# Reading an interface: changing a minibinder against a HicA toxin

The target is a HicA family toxin from Myxococcota, the toxin half of a type II toxin-antitoxin system; the chain used here may be one domain of it. The binder is a 77-residue minibinder built from helices. Nothing here has been tested at the bench: the structures, and the verdict on every change, come from computation.

Target sequence: MKASEVVAEILRRGGRKLRQKGSHARYECACGTNKTTVPIHPGELGRGLLGAIEKDLEPCFGKRWLLGK

Starting binder sequence: MHLNMSPEEARRVEDELQILVLDIGKREPELYRIFMQANEQAEREVAAEMGAPEEDDEEFNAALARRALELFLERLA

In silico complex, binder last:
């Protein structure tokens, strides 16, 4: 899964970008309660990182909202 | 260039730009580099003007997004 796809999905679900520091951007869900960090790198993200991002926003977006199964 | 757009418009444009840069950045590494340099410079400038908040601050984040977009477009010219 590419970083572009992760960002697009967060935004589609009503999340928004917070501060970008260097190569990392913070994102929050629509209610602002949960936040995650997305590396701003072209190409695919590692599976471990994708799992962490999914878990961080799971309370807002639901189980398996990113990786699905 | 001086952007005449609302904070909300600037955020939307910067969001779309970020998605584009992440999608094509391997094919267009110069575009990715310019995007990253613009964001880094924007952070320095806005932090110098407003102070870097310890936590997320809507006014700071909006100013950052707007300035990053301005710098990016200026560097492409």
């Amino acid at each position: 899964m590419k970083a572009s796809e992760v960002v697009a999905e967060i935004l589609r679900r009503g999340g928004r970008k917070l501060r970008q520091k260097g190569s990392h951007a913070r994102y929050e869900c629509a209610c602002g309660t949960n936040k995650t960090t997305v590396p701003i790198h072209p190409g695919e993200l590692g599976r471990g990182l994708l799992g962490a991002i999914e878990k961080d926003l799971e309370p807002c977006f639901g189980k398996r909202w990113l990786l699905g199964k | 260039m001086h952007l005449n757009m609302s904070p909300e418009e600037a955020r939307r444009v910067e969001d779309e730009l970020q998605i584009l840069v992440l999608d094509i950045g391997k094919r267009e590494p110069e575009l990715y580099r310019i995007f990253m340099q613009a964001n880094e410079q924007a952070e320095r400038e806005v932090a110098a003007e407003m102070g870097a908040p310890e936590e997320d601050d809507e006014e700071f984040n909006a100013a950052l997004a707007r300035r990053a977009l301005e710098l990016f477009l200026e560097r492409l010219a």

The site on the target has two characters. One part is largely nonpolar: Ala3, Val7, Ala8 and Leu11 on helices, with Ile40 and Pro42 on a nearby loop. The other is a strongly basic strand region that includes Arg16, Lys17, Arg19 and Lys21. The binder's helix 1 lies across both parts, helix 2 reaches the Ile40 loop and Arg19, and helix 3 with the loop before it sits near Leu18 and Arg19.

Each round makes one or two changes to the current lead, which is at first the starting binder. A change is carried forward only if the new design ranks better.

## 1. Position 22, helix 1

Q: What does proline in place of Leu22 do? In the current lead, the binder's Leu22 packs against the target's Ala3, Ser4, Ile40 and His41.

A: The design ranks far worse, and the lead stays as it is. The model no longer settles on a believable binding position, so there are no new contacts to read. A likely reason is that proline disrupts the helix that presents this part of the binder.

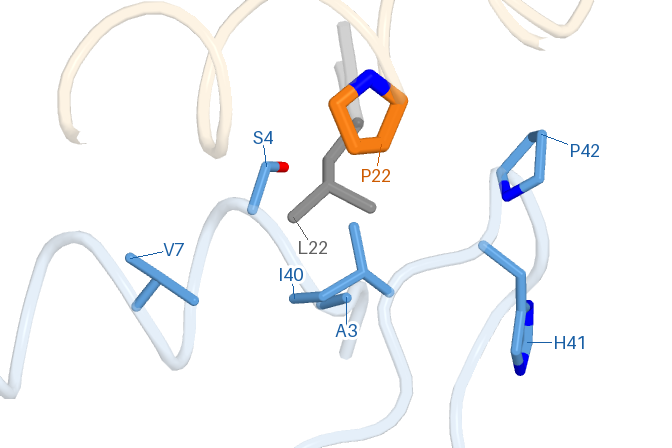
Close-up of proline (orange) in place of the binder's Leu22 (gray), with the target's Ala3, Ser4, Val7, Ile40, His41 and Pro42 in blue. These views use one predicted model apiece and draw its polar contacts as dashes; the description keeps to bonds found in a majority of the models.

## 2. Positions 19 and 43, helices 1 and 2

Q: How does the binder fare with asparagine in place of Ile19 and arginine in place of Glu43? Ile19 rests on the target's Val7 and Ala8, while Glu43 forms a salt bridge with the target's Arg19.

A: It ranks far worse, so neither change is kept. Again the model gives no binding position it can trust. Asparagine is polar where the target is nonpolar, and arginine brings positive charge towards Arg19; either could plausibly hurt, and the round cannot separate them.

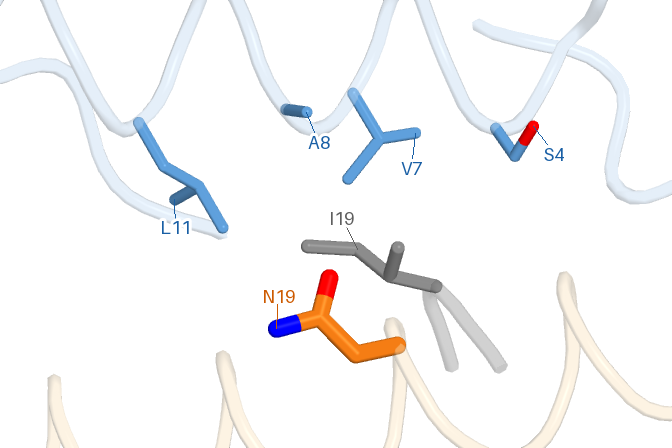
Close-up of asparagine in place of Ile19, laid onto the earlier design's pose, with the target's Ser4, Val7, Ala8 and Leu11.

## 3. Position 23, helix 1

Q: Does a longer acid help, with glutamate in place of Asp23? The aspartate forms a salt bridge with the target's Lys2.

A: The result is about level with the current lead, which stays. Glutamate keeps the salt bridge to Lys2 and adds a hydrogen bond to the target's Ser4, while the binder's Asn61 loses its contact with Arg19. The charge is the same in both designs, which probably explains the small effect.

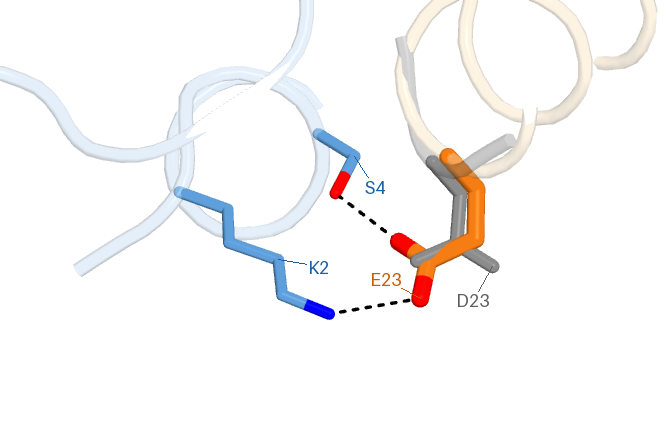
Close-up of glutamate in place of Asp23, with the target's Lys2 and Ser4.

## 4. Positions 14 and 19, helix 1

Q: What follows from serine in place of Glu14 together with valine in place of Ile19? Glu14 forms a salt bridge with the target's Lys17, and Ile19 sits against Val7 and Ala8.

A: Hardly any difference in rank, so the lead is unchanged. Valine still covers Val7 and Ala8, as might be expected of another nonpolar side chain. Serine has no lasting contact with the target, but the binder's Gln18 gains a hydrogen bond to the target's Gln20. Any separate effects of the two changes stay hidden.

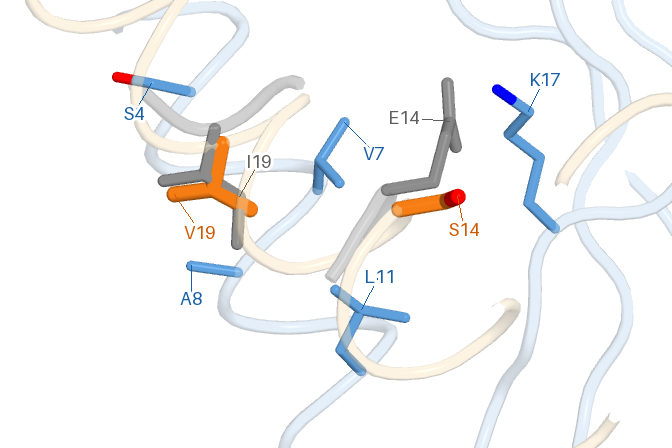
Close-up of valine in place of Ile19 and serine in place of Glu14, with the target's Ser4, Val7, Ala8, Leu11 and Lys17.

## 5. Position 36, helix 2

Q: Can isoleucine stand in place of Met36, which packs against the target's Ser23 and Ile40?

A: It can, with no clear gain or loss in rank; the lead remains. Isoleucine keeps both contacts and also touches the target's Gly22. Both side chains are nonpolar, which fits the similar result.

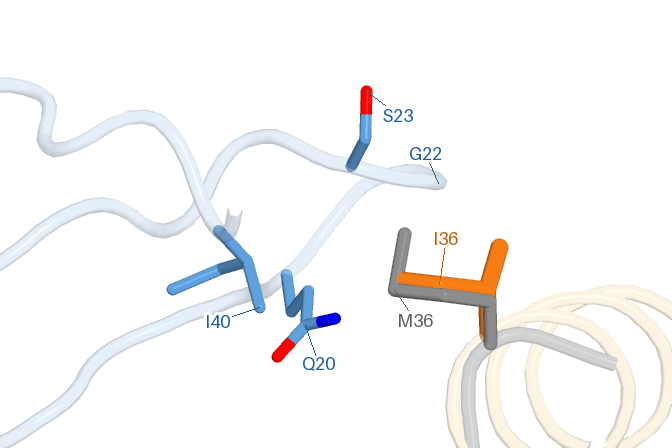
Close-up of isoleucine in place of Met36, with the target's Gln20, Gly22, Ser23 and Ile40.

## 6. Position 32, helix 2

Q: What happens with serine in place of Tyr32? The tyrosine's side chain hydrogen-bonds to the backbone of the target's Ile40 and lies against Pro42.

A: Predicted binding is far weaker, and Tyr32 stays. Serine makes no steady contact with the target. Elsewhere, the binder's Gln18 loses its packing on Lys17 and its hydrogen bond to Tyr27, and Asp23 trades its salt bridge with Lys2 for a hydrogen bond to Ser4. Serine is probably too small to replace the aromatic ring.

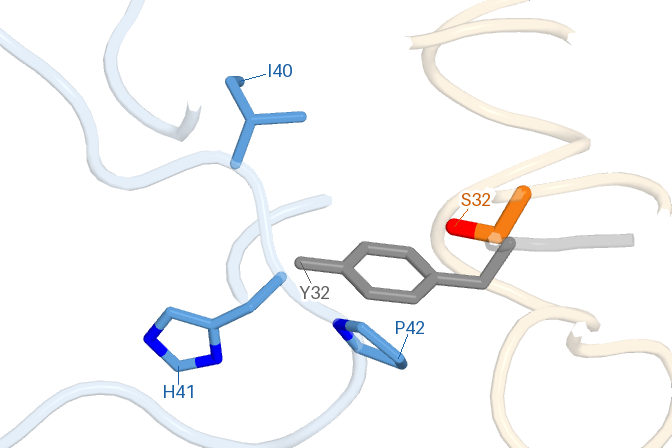
Close-up of serine in place of Tyr32, with the target's Ile40, His41 and Pro42.

## 7. Positions 22 and 61, helices 1 and 3

Q: How does the design respond to isoleucine in place of Leu22 and phenylalanine in place of Asn61? Leu22 packs against Ala3, Ser4, Ile40 and His41 of the target; Asn61 touches Leu18 and Arg19.

A: It ranks far worse, and both changes are dropped. The model finds no dependable binding position, so no contacts can explain the fall, and the pair leaves open which change is to blame.

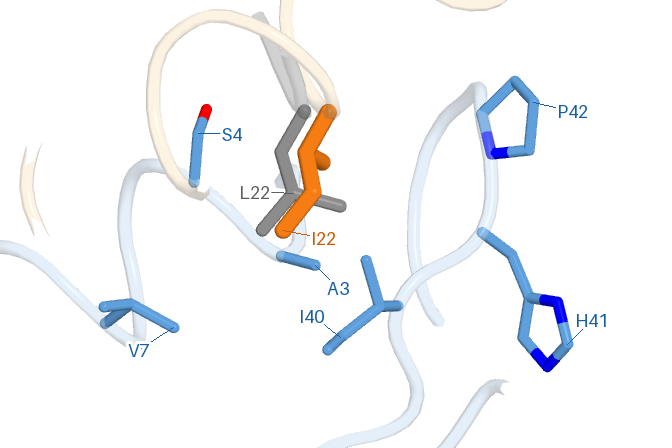
Close-up of isoleucine in place of Leu22, with the target's Ala3, Ser4, Val7, Ile40, His41 and Pro42.

## 8. Positions 39 and 43, helix 2

Q: What do glutamine in place of Asn39 and aspartate in place of Glu43 do? Asn39 packs on the target's Gln20, and Glu43 holds a salt bridge with Arg19.

A: This design ranks better and becomes the current lead, with both changes carried forward. Gln39 still meets Gln20 and adds a hydrogen bond to Lys17; Asp43 keeps the salt bridge to Arg19. Two other contacts with Arg19 disappear: a hydrogen bond from the backbone of the binder's Pro53, and packing by Asn61. Glutamine's extra length may help it reach Lys17, though the gain belongs to the pair.

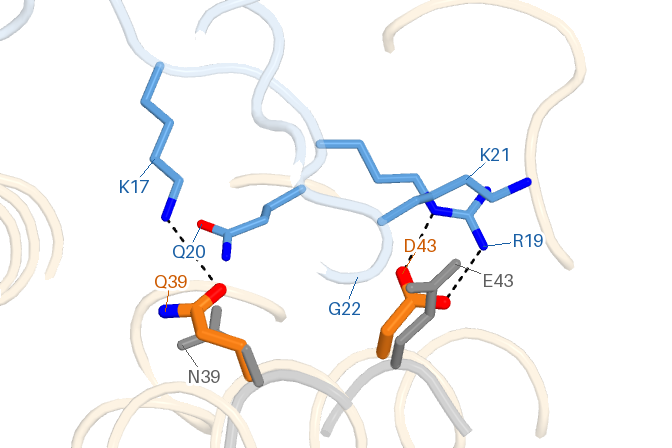
Close-up of aspartate in place of Glu43 and glutamine in place of Asn39, with the target's Lys17, Arg19, Gln20, Lys21 and Gly22.

## 9. Position 52, the loop before helix 3

Q: What does glutamate in place of Ala52 bring? The alanine makes only marginal contact with the target's Arg19.

A: Predicted binding is stronger, and Glu52 joins the current lead. It forms a salt bridge with Arg19, and the binder's Tyr32 now also packs on Ile40. Opposite charges meeting at Arg19 are the likely reason, and here a single change accounts for the gain.

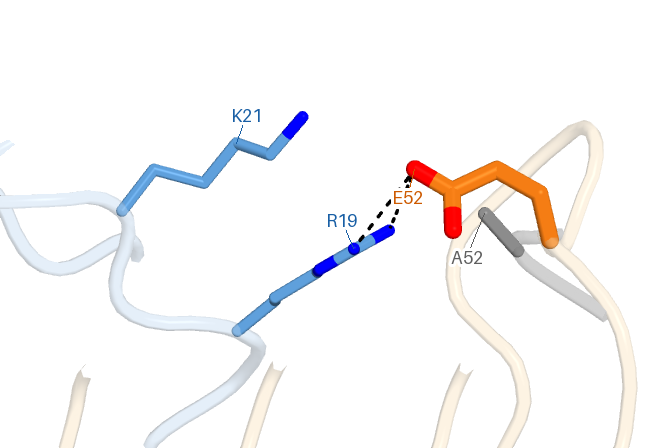
Close-up of glutamate in place of Ala52, with the target's Arg19 and Lys21.

## 10. Positions 14 and 15, helix 1

Q: What if two neighbouring acids swap lengths, with aspartate in place of Glu14 and glutamate in place of Asp15? Glu14 forms a salt bridge with Lys17, and Asp15 packs on the target's Leu11.

A: The design ranks better, and both changes enter the lead. Asp14 keeps its salt bridge to Lys17. Glu15 still touches Leu11, and adds a salt bridge to Arg16 and a hydrogen bond to the backbone of Lys17. The binder's Glu8 also gains a salt bridge to Arg16, while Gln18 exchanges its hydrogen bond to Lys17 for one to Gln20 and now packs on Ile40. More pairing of acids with a basic strand is a reasonable explanation, but the two changes are not tested apart.

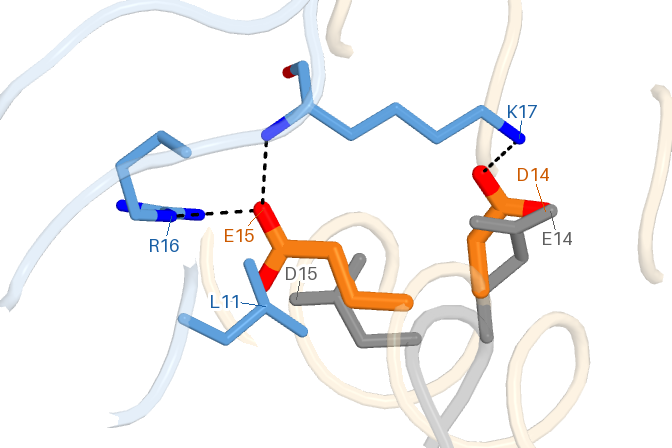
Close-up of glutamate in place of Asp15 and aspartate in place of Glu14, with the target's Leu11, Arg16 and Lys17.

## 11. Position 26, helix 1

Q: Does reversing the charge matter, with glutamate in place of Lys26? The lysine packs on the target's Pro42.

A: Barely, it seems: the rank is about the same and the lead stands. Glutamate also packs on Pro42, and Gln18 switches its hydrogen bond from Gln20 to Lys17. Proline's side chain is uncharged, so it may have little preference between the two.

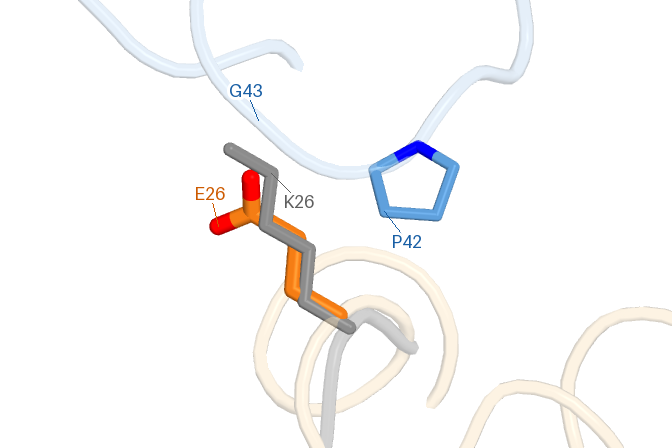
Close-up of glutamate in place of Lys26, with the target's Pro42 and Gly43.

## 12. Position 22, helix 1

Q: Is lysine acceptable in place of Leu22, which still packs against Ala3, Ser4, Ile40 and His41?

A: No; the design ranks far worse and the lead is kept. The model loses any clear binding position. A charged side chain probably pays a high price in such a largely nonpolar setting.

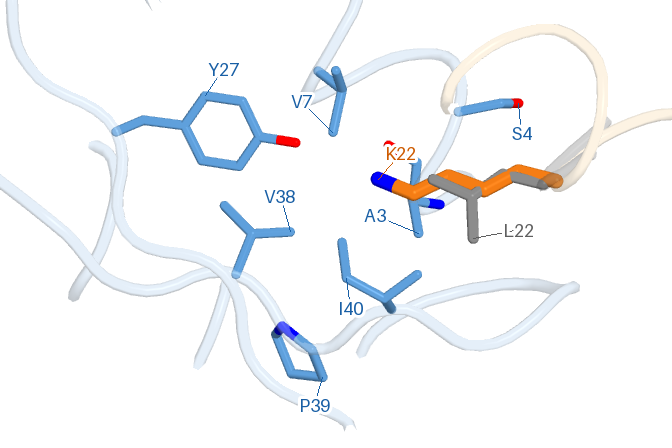
Close-up of lysine in place of Leu22, laid onto the earlier design's pose, with the target's Ala3, Ser4, Val7, Tyr27, Val38, Pro39 and Ile40.

## 13. Position 18, helix 1

Q: What does threonine do in place of Gln18? The glutamine packs on the target's Lys17 and Ile40 and hydrogen-bonds to Gln20 and Tyr27.

A: The design ranks better, and Thr18 is carried forward. Threonine hydrogen-bonds to Lys17 and still packs on Ile40. The binder's Leu22 now reaches Val7 as well, while Gln39 loses its hydrogen bond to Lys17. With several polar contacts gone, the contact list alone does not explain the gain.

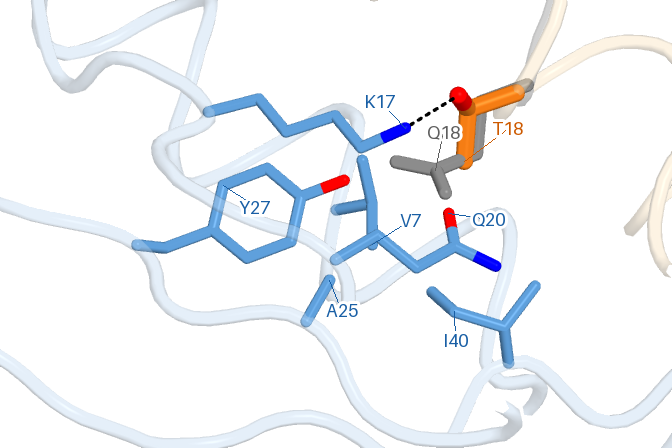
Close-up of threonine in place of Gln18, with the target's Val7, Lys17, Gln20, Ala25, Tyr27 and Ile40.

## 14. Positions 22 and 32, helices 1 and 2

Q: How do isoleucine in place of Leu22 and valine in place of Tyr32 perform together? Leu22 packs against Ala3, Ser4, Val7, Ile40 and His41. Tyr32 hydrogen-bonds to His41 and to the backbone of Ile40, and packs on Pro42.

A: The pair ranks worse, so the lead keeps Leu22 and Tyr32. Isoleucine no longer touches Val7 or His41. Valine still packs on Pro42 but cannot hydrogen-bond through its side chain, which may contribute. The binder's Asp23 regains a salt bridge with Lys2, without rescuing the design.

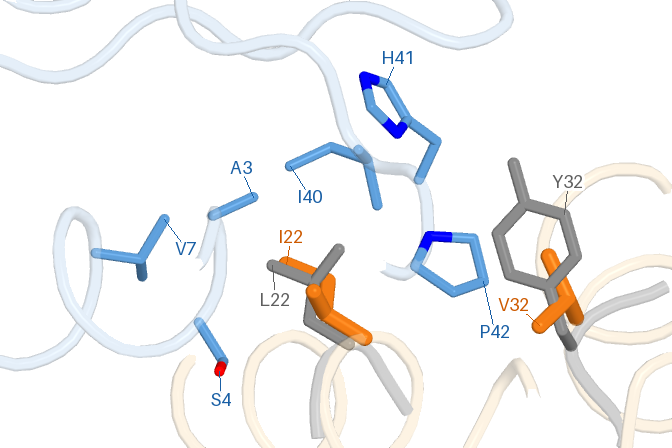
Close-up of isoleucine in place of Leu22 and valine in place of Tyr32, with the target's Ala3, Ser4, Val7, Ile40, His41 and Pro42.

## 15. Position 22, helix 1

Q: Can histidine work in place of Leu22, given the same five packing partners as in the last round?

A: Predicted binding is far weaker, and the change is rejected. Histidine packs on Ala3, Ser4 and Ile40 and hydrogen-bonds to the backbone of His41, but contact with Val7 is gone. Tyr32 also loses its hydrogen bond to His41 and its packing on Pro42, and Arg12 no longer packs on Arg16. New polar contacts, from Asp23 to Ser4 and from Glu52 to Lys21, do not make up for this. Histidine's polarity probably suits this spot poorly.

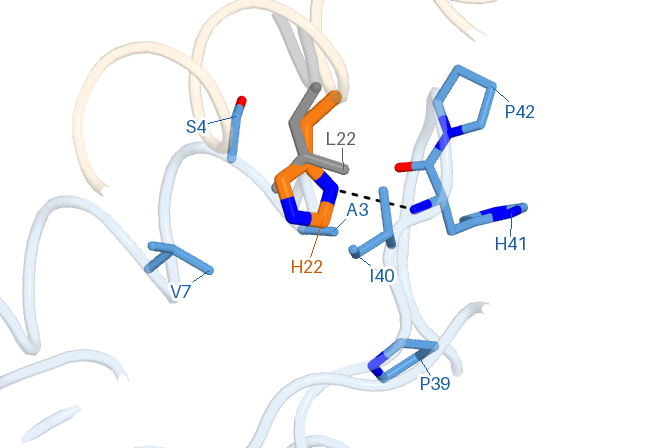
Close-up of histidine in place of Leu22, with the target's Ala3, Ser4, Val7, Pro39, Ile40, His41 and Pro42.

## 16. Positions 22 and 32, helices 1 and 2

Q: What about two aromatic side chains, tyrosine in place of Leu22 and phenylalanine in place of Tyr32? The old pair covers Ala3, Ser4, Val7, Ile40, His41 and Pro42, with Tyr32 also hydrogen-bonding to His41 and the backbone of Ile40.

A: The design ranks far worse; the lead holds. Tyr22 makes many contacts, including Val38, Pro39 and a hydrogen bond to the backbone of Val38, but loses His41. Phe32 packs on Ile40 and Pro42 yet lacks the hydroxyl needed for tyrosine's hydrogen bonds. The binder's Thr18 also loses Ile40. More contact does not mean a better rank here, and the two changes cannot be judged separately.

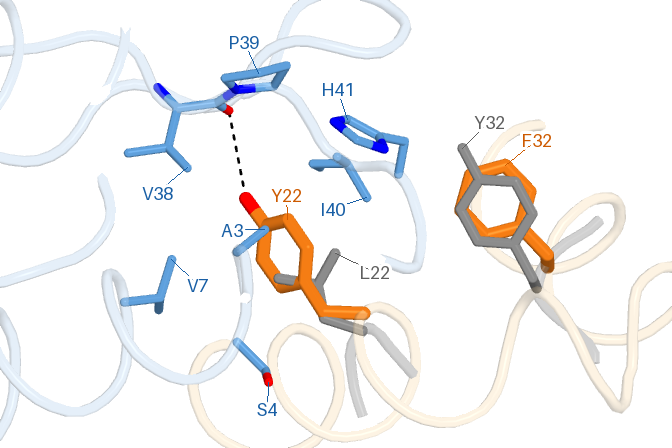
Close-up of tyrosine in place of Leu22 and phenylalanine in place of Tyr32, with the target's Ala3, Ser4, Val7, Val38, Pro39, Ile40 and His41.

## 17. Positions 12 and 61, helices 1 and 3

Q: What do tryptophan in place of Arg12 and leucine in place of Asn61 change? Arg12 packs on the target's Arg16 despite their like charges, and Asn61 packs on Leu18.

A: Little in rank, so the lead is untouched. Trp12 has only a glancing contact with Arg16, while Leu61 packs on both Leu18 and Arg19. Nearby, the binder's Glu55 takes up contacts with Leu18, Arg26 and Lys35, and Asp56 lets go of Leu18. These gains and losses may roughly cancel.

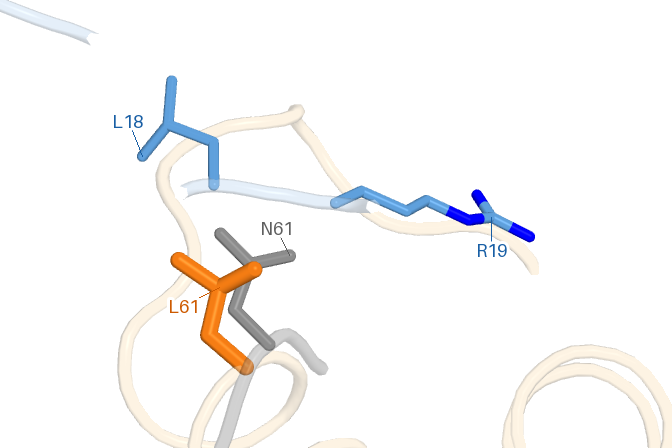
Close-up of leucine in place of Asn61, with the target's Leu18 and Arg19.

## 18. Positions 15 and 52, helix 1 and the loop before helix 3

Q: What happens with asparagine in place of Glu15 and alanine in place of Glu52? Glu15 packs on Leu11, Arg16 and Lys17, with a salt bridge to Arg16 and a hydrogen bond to the backbone of Lys17; Glu52 forms a salt bridge with Arg19.

A: The design ranks worse, and both glutamates stay. Asn15 touches only Leu11, and Ala52 scarcely meets Arg19. The binder's Glu8 loses its salt bridge to Arg16 and Arg11 its hydrogen bond to the backbone of Lys17, though Glu58 now pairs with Arg16 and Asp23 with Lys2. Removing two negative charges beside a basic strand is the probable cause, with the shares unresolved.

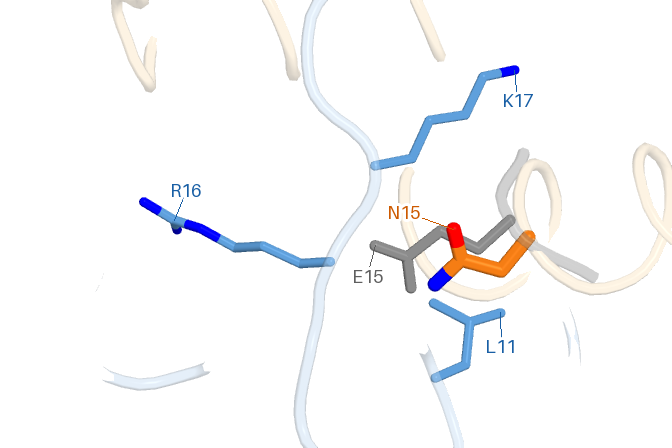
Close-up of asparagine in place of Glu15, with the target's Leu11, Arg16 and Lys17.

## The final design

The overall best is the lead from round 13. It carries Asp14, Glu15, Thr18, Gln39, Asp43 and Glu52, and it ranks far better than the starting binder.

Final binder sequence: MHLNMSPEEARRVDEELTILVLDIGKREPELYRIFMQAQEQADREVAAEMGEPEEDDEEFNAALARRALELFLERLA

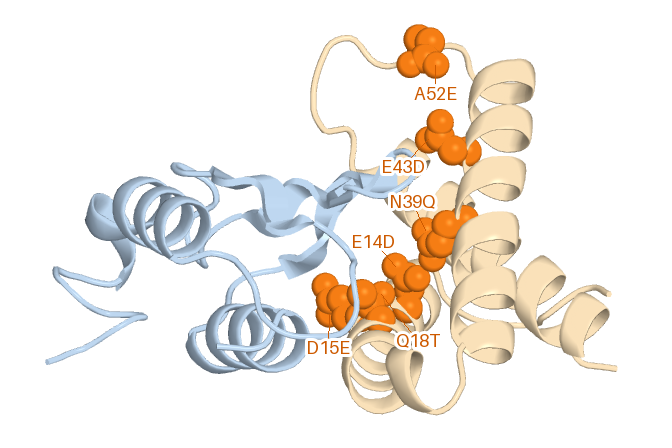
The whole final complex, with the target in pale blue, the binder in pale orange, and the side chains that differ from the start as orange spheres.

## What this target wants from a binder

The predictions favor a nonpolar centre flanked by acids. At position 22, facing Ala3, Val7 and Ile40, they favor leucine. Proline, lysine and histidine each rank far worse there on their own; isoleucine and tyrosine also fail, but only in company with other changes. At position 19, against Val7 and Ala8, isoleucine works and valine seems tolerated. Asparagine is doubtful, since it was tried only beside a charge reversal.

Position 32 favors tyrosine, which combines packing on Pro42 with hydrogen bonds to the Ile40 loop. Serine alone is far worse; phenylalanine and valine are unproven as separate changes. Position 36 accepts methionine or isoleucine.

Around Arg16, Lys17 and Arg19, the predictions favor acids. Glutamate at 52 has the clearest support, because it helps alone. Acids at 14, 15 and 43 fit the same pattern, though they were tested only in pairs, and serine at 14 did no visible harm alongside valine at 19. Threonine is favored over glutamine at 18, for reasons the contacts leave open.

Some places are forgiving: either acid at 23, and either charge at 26. What the predictions advise against is a polar, charged or helix-breaking residue at position 22, loss of the tyrosine at 32, and giving up the acids that face the basic strand.